Student: The target is a DUF3888 domain-containing protein from the Terrabacteria group.

Target sequence: MAWSNFAFLFLFTYSTLLAINIRYHHVNEVLSSVTHDHIYHVTTMDLVTYELYFEKPLVRVVVANHFNLNMKRENYEYTITFYTNGVVSEESERSRYFTINLVCPLGFGVTFDKTFAYYVS

Starting minibinder: SELQDKIIATSKAIARDLQEALRAVLKYIEDNGGIDPELTDIRVALNMRANGYARIAKTVDAQQ

Predicted complex (target, then binder):
Amino acid sequence: MAWSNFAFLFLFTYSTLLAINIRYHHVNEVLSSVTHDHIYHVTTMDLVTYELYFEKPLVRVVVANHFNLNMKRENYEYTITFYTNGVVSEESERSRYFTINLVCPLGFGVTFDKTFAYYVS
Amino acid sequence: SELQDKIIATSKAIARDLQEALRAVLKYIEDNGGIDPELTDIRVALNMRANGYARIAKTVDAQQ
């Protein structure tokens, strides 16, 4: 068994893992940055109670635009889920928090699959 | 005071009108088969301006 074959396999494996890790961190930063970039912009104030909530259609549009601009050439799918904790009136288009699940293949059978939660600030 | 009450009512009326405009724009786009990410800034601007007036009302209301 040739020693050069083992060295090549090791370097190839190491380079592959490094590439996957770099892509993982990029995708994770895009997902986590929704908090800093957009949460304030999609938060609305109720004019009677002065409570803060998310406008669901606004969240959908802003999140779609965020991924379109920042995911570049990555193939990805995402799902937004809106939650109500049962204390406030259930208007069909309001929410107190939501989650985003992002799924993105990173290559070599490895898949990014992570969920972040976003709350009114 | 009467001035404070007027400021609250006027600020809420403006905020309500801006929120209604935002919701109408969002509904029109959904009903007509698309999301237009390039117009997101306009929708955000309507929301932020409505929030500005709502916060004026909140602040004055808290002083009473």

None of these binders has been made or tested, so all structures and binding effects are predictions.

The first candidate is I8F/Q19V/L26F. Binder Ile8 grazes target Tyr50, and binder Leu26 rests on target Pro57 and Leu58. Binder Gln19 lies against target Thr44 and Leu47 and hydrogen-bonds to the target's Met45 backbone. What happens?

Tutor: The substitutions are expected to reduce affinity greatly. No reliable pose emerges. Losing the glutamine's hydrogen bond or adding bulky rings could be responsible, but the effects cannot be separated.

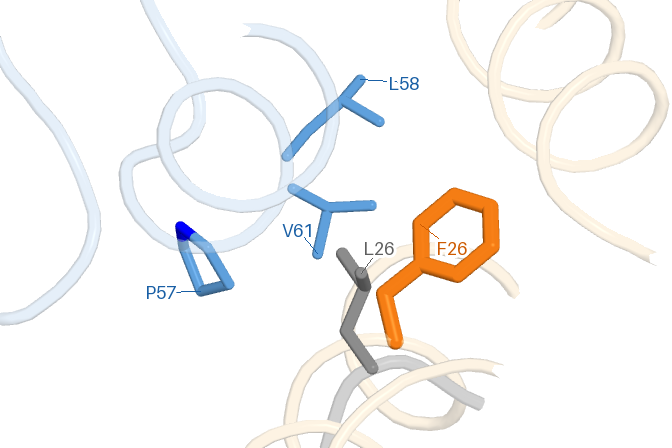
L26F overlaid on the earlier pose near target Pro57, Leu58 and Val61, with the old side chain gray, the new one orange and target residues blue. Here and below, any dashes link polar atoms that lie close in one sampled model; some don't hold up in repeat predictions, and the text doesn't count them.

Student: What about L26I/I35V/P37S? Besides Leu26, this changes the binder's loop residue Ile35, which brushes target Val61, and its Pro37, which meets target Asn65.

Tutor: It is expected to enhance affinity and becomes the running best. Binder Ile26 keeps the leucine's partners, Val35 has no steady contact, and Ser37 only skims target Asn65. Binder Ile29 now reaches target Val61, suggesting that the first helix settles differently.

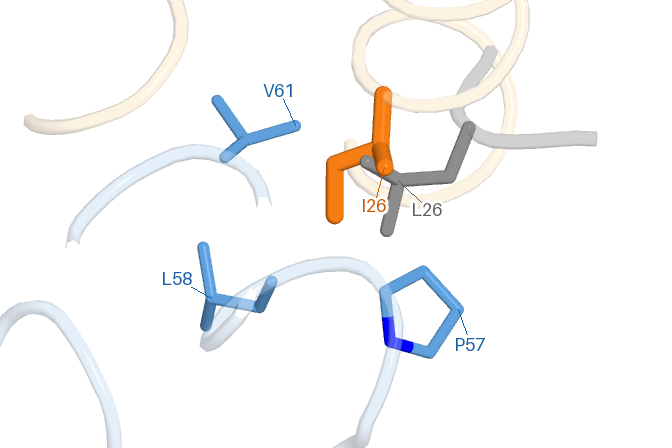
L26I beside target Pro57, Leu58 and Val61.

Student: R16F/Q19S/N47I replaces binder Gln19 along with Arg16, which grazes target Leu47, and binder Asn47, which hydrogen-bonds to the target's Tyr40 backbone. How does it fare?

Tutor: A large reduction in affinity is expected, and the binder cannot be placed with confidence. Isoleucine's side chain cannot hydrogen-bond and serine has little reach, so two polar anchors may be lost together.

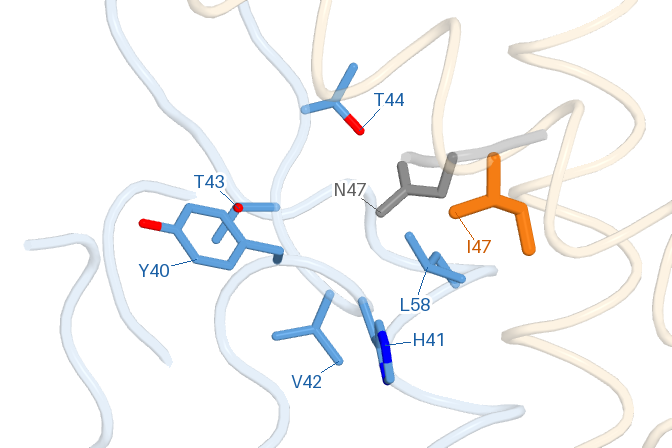
N47I overlaid on the earlier pose near target Tyr40, His41 and Thr43.

Student: And K58E alone? Lys58, on the binder's second helix, lies against target Met45 and Tyr50.

Tutor: This is expected to reduce affinity sharply, leaving no dependable pose. Glutamate offers less hydrocarbon for packing, and its negative charge may be unwelcome near target Asp46 and Glu51.

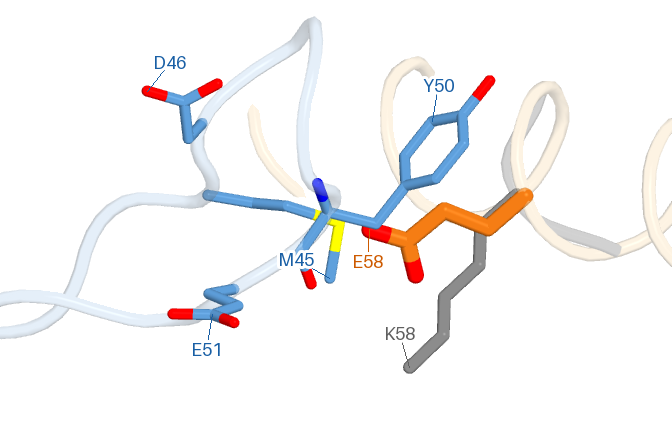
K58E overlaid on the earlier pose near target Met45, Asp46, Tyr50 and Glu51.

Student: Q19R/V44I/D61E changes binder Gln19 again. Binder Val44 touches target His41, and binder Asp61 both contacts and hydrogen-bonds to target Tyr50. What follows?

Tutor: Expected affinity falls steeply. All three new residues keep the old contacts, so those do not explain it. Elsewhere, binder Lys12 loses its hydrogen bond to target Tyr50, which may contribute.

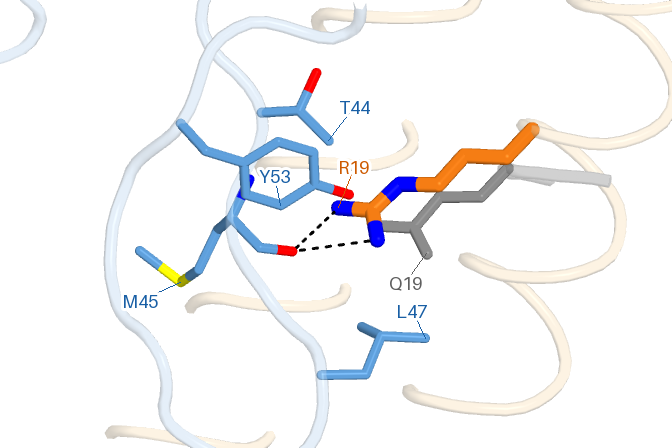
Q19R beside target Thr44, Met45, Leu47 and Tyr53.

Student: What does A54T do? Binder Ala54 sits against target Met45.

Tutor: It is expected to reduce affinity greatly, and no convincing complex is modelled. The space probably suits a methyl group better than a branched side chain.

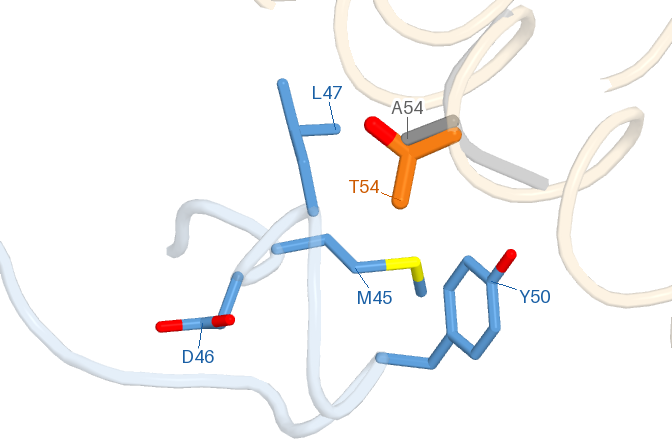
A54T overlaid on the earlier pose near target Met45, Leu47 and Tyr50.

Student: How about R55E/K58E? Binder Arg55 and Lys58 both touch target Met45, and the lysine also meets target Tyr50.

Tutor: Again, affinity is expected to drop a long way, with no trustworthy pose. K58E does that alone, so this says little about R55E.

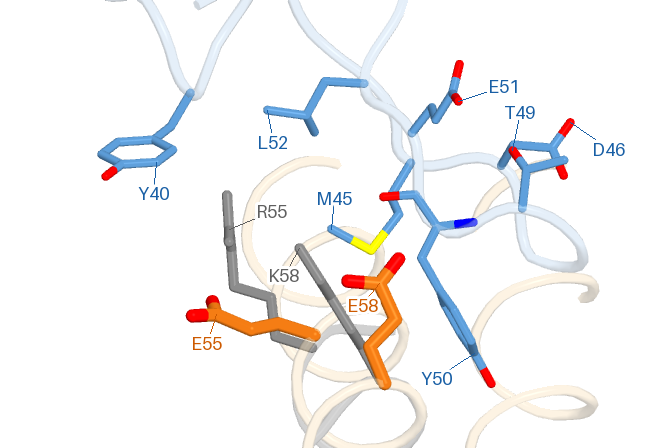
R55E/K58E overlaid on the earlier pose near target Tyr40, Met45 and Tyr50.

Student: Then what of D36N/R55E? It pairs that arginine substitution with one at binder Asp36, a loop residue against target Val61 and Asn65.

Tutor: Expected affinity is about unchanged, and the running best stays. Binder Glu55 still touches target Met45, while binder Asn36 only brushes target Asn65. Position 55 appears not to need a positive charge.

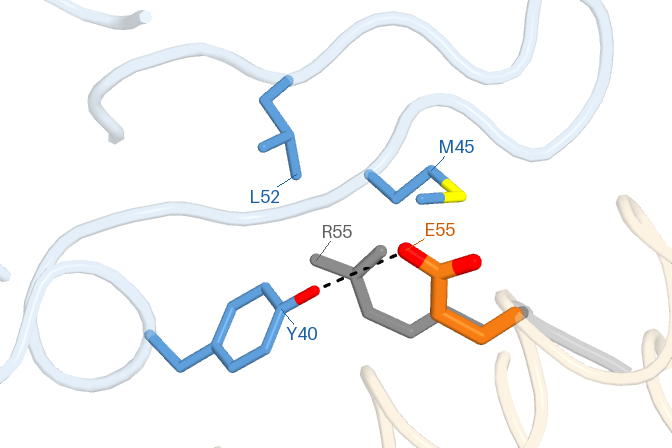
R55E beside target Tyr40, Met45 and Leu52.

Student: I26V shortens binder Ile26, which rests on target Pro57 and Leu58. What is predicted?

Tutor: The substitution is expected to enhance affinity and is carried forward. Valine keeps both contacts, and binder Glu30 gains packing against target Pro57 and a salt bridge to target Arg60. A smaller side chain plausibly lets this end of the helix fit more closely.

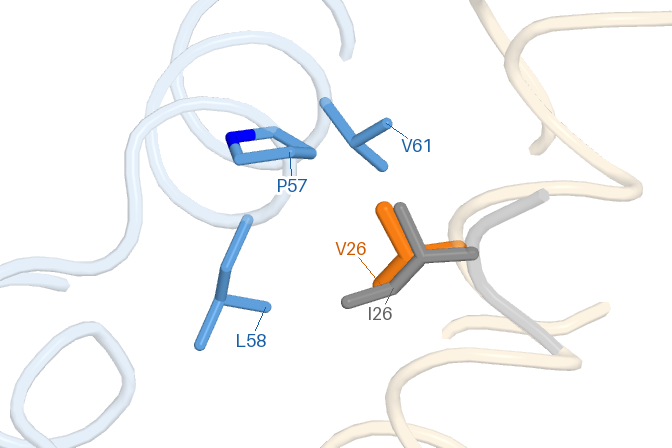
I26V beside target Pro57, Leu58 and Val61.

Student: And Q19V by itself, where binder Gln19 meets target Thr44, Leu47 and the Met45 backbone?

Tutor: Affinity is expected to be much reduced. Valine makes no side-chain hydrogen bond and scarcely reaches target Thr44, so it seems too short and too nonpolar here.

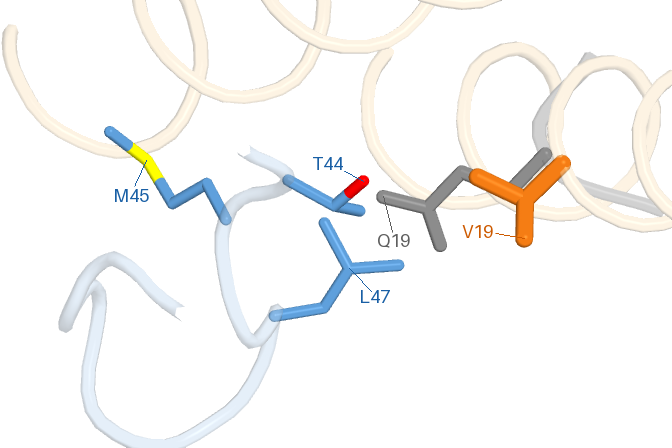
Q19V beside target Thr44, Met45 and Leu47.

Student: In S37P/T59I/D61E, binder Ser37 skims target Asn65, binder Thr59 has no steady partner, and binder Asp61 bonds to target Tyr50. How does replacing them go?

Tutor: It is expected to reduce affinity. Contacts at the three positions stay much the same, although binder Lys58 leaves target Met45. The cause is unclear.

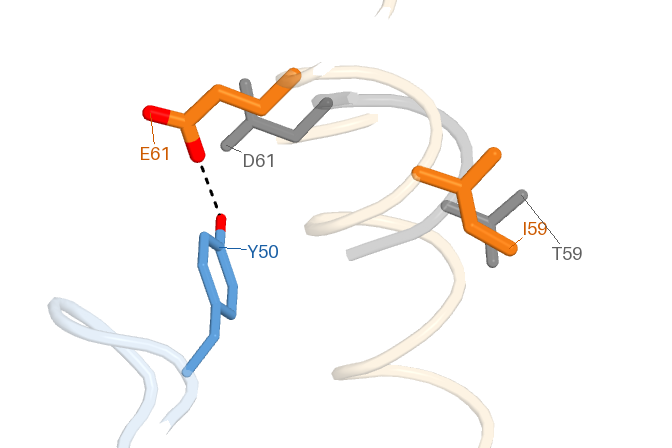
T59I/D61E shown with target Tyr50.

Student: What about L22T/S37P? Binder Leu22 leans on target Leu58, and binder Ser37 has that light touch on target Asn65.

Tutor: This pair is expected to enhance affinity, making it the running best. Binder Thr22 has no steady contact and Pro37 barely meets target Asn65. However, the binder's backbone at Gly34 and Asp36 now hydrogen-bonds to that asparagine, and binder Val26 reaches target Val61. The loop may be better seated, though neither substitution can take sole credit.

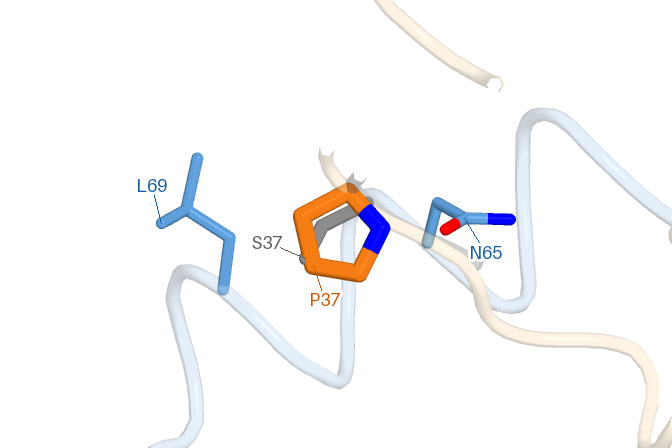
S37P beside target Asn65 and Leu69.

Student: How does Q19R do alone, replacing the binder glutamine that contacts target Thr44, Met45 and Leu47?

Tutor: A large loss of affinity is expected. Arginine keeps those contacts, including the hydrogen bond, but binder Asn47 and Asn51 lose their bonds to the target's Tyr40 backbone. Its length or charge may disturb the surrounding fit.

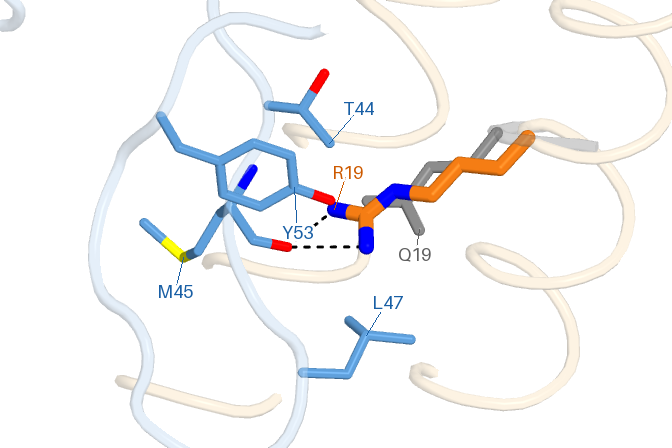
Q19R among target Thr44, Met45, Leu47 and Tyr53.

Student: A15L/Q19W/I29V changes the same glutamine, plus binder Ala15 against target Leu47 and binder Ile29 against target Val61. What is the outcome?

Tutor: The candidate is expected to reduce affinity severely, and its placement is uncertain. Two enlarged residues one helical turn apart could crowd target Leu47, though neither is examined alone.

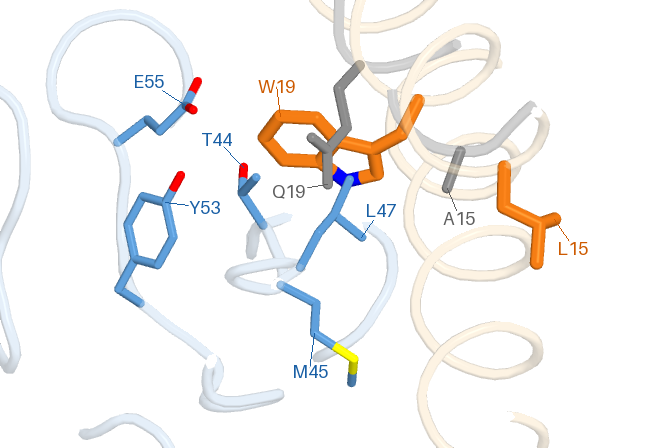
A15L/Q19W overlaid on the earlier pose near target Thr44, Met45 and Leu47.

Student: And E30V/A54I? Binder Glu30 touches target Pro57 and Val61 and pairs with target Arg60, while binder Ala54 meets target Met45.

Tutor: Predicted affinity is far lower. Binder Val30 loses the salt bridge and only grazes target Val61. Binder Ile54 spreads across target Met45, Leu47 and Tyr50, but binder Ala15 and Gln19 each lose packing. As with threonine, extra bulk at 54 may wedge the surfaces apart, although the missing salt bridge could also matter.

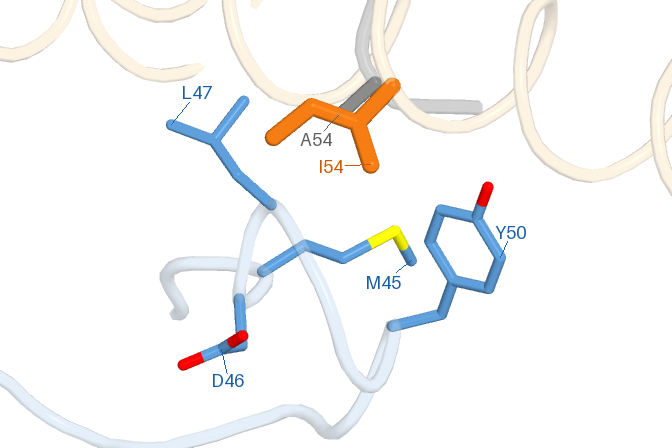
A54I beside target Met45, Leu47 and Tyr50.

Student: What happens with Q19L, at the binder glutamine lying along target Thr44, Met45 and Leu47?

Tutor: It is expected to reduce affinity greatly. Leucine retains only the contact with target Thr44, and the binder loop loses its backbone bonds to target Asn65. Similar size apparently cannot make up for the missing amide.

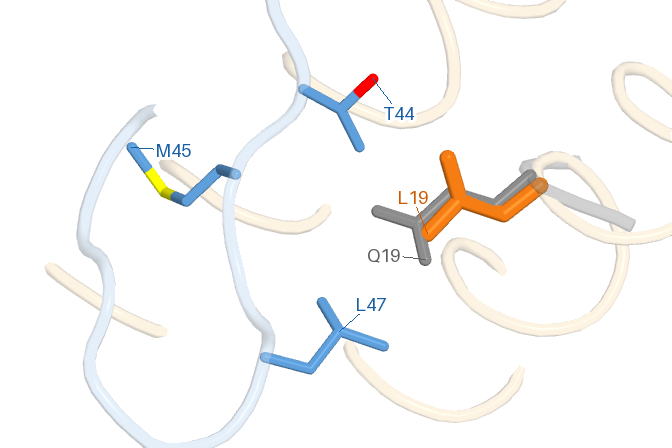
Q19L beside target Thr44, Met45 and Leu47.

Student: E30Y/N47S replaces binder Glu30, the partner of target Arg60, and binder Asn47, which bonds to the target backbone at Tyr40 and Thr43. How does it compare?

Tutor: Reduced affinity is expected. Binder Tyr30 merely brushes target Val61, and binder Ser47 bonds to the target's His41 backbone instead. Either the lost salt bridge or the rearranged hydrogen bonds could account for it.

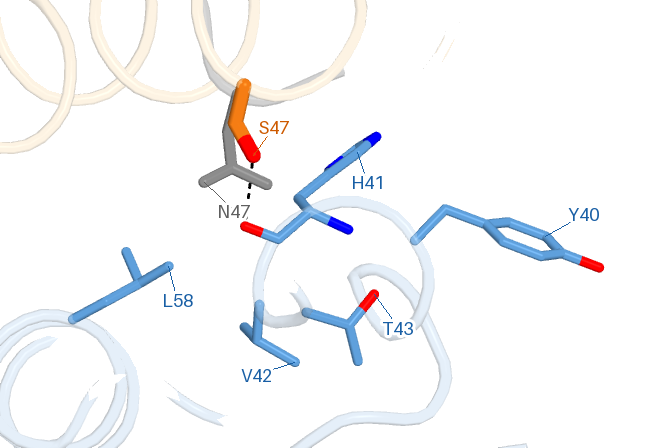
N47S beside target Tyr40, His41 and Thr43.

Student: What about R43M/V44L? Binder Arg43 touches target Leu58 and bonds to the backbone of target His41, a residue that binder Val44 also contacts.

Tutor: Affinity is expected to stay about level, so the running best is kept. Binder Met43 retains the packing without the hydrogen bond, and Leu44 still meets target His41. That bond seems dispensable in this pairing.

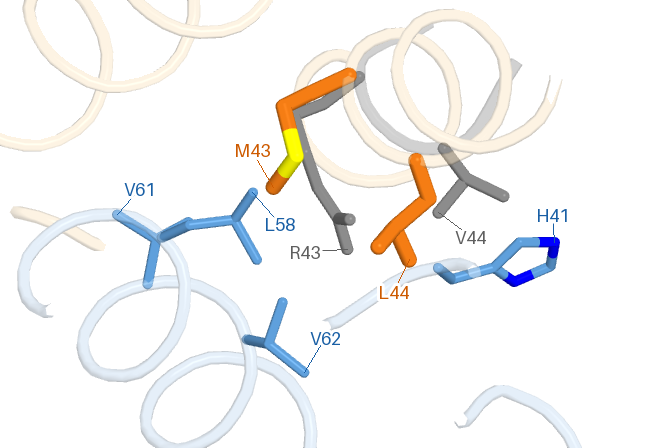
R43M/V44L beside target His41, Leu58, Val61 and Val62.

Student: Which design ranks highest overall?

Tutor: The one carrying L22T/L26V/I35V relative to the start, with binder Pro37 restored. Together these are expected to enhance affinity greatly, and the interface is modelled with confidence.

Its sequence: SELQDKIIATSKAIARDLQEATRAVVKYIEDNGGVDPELTDIRVALNMRANGYARIAKTVDAQQ

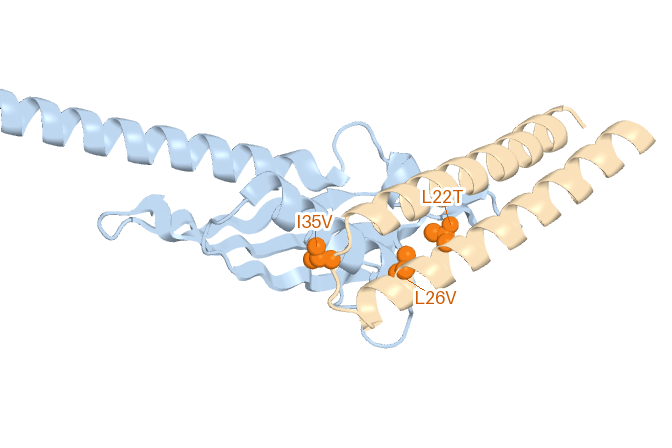
The whole final complex, with the target pale blue, the binder pale orange and side chains that differ from the start as orange spheres.

Student: So what does this target want from a binder?

Tutor: The predictions favor amide side chains that bond to the target's backbone: binder Gln19 at target Met45, and binder Asn47 and Asn51 at target Tyr40 and Thr43. The evidence is strongest for the glutamine, since valine, leucine and arginine each sharply reduce expected affinity.

Around target Met45, Leu47 and Tyr50, they favor keeping binder Ala54 and probably Ala15 small, with binder Lys12, Lys58 and Asp61 gathered on the tyrosine. Along the target helix, they favor a compact binder Val26 against target Pro57, Leu58 and Val61, binder Glu30 paired with target Arg60, and a loop whose backbone reaches target Asn65.

Binder positions 43, 44 and 55 look more tolerant. The changes to avoid in the binder are replacing Gln19, enlarging Ala54 and putting glutamate at 58.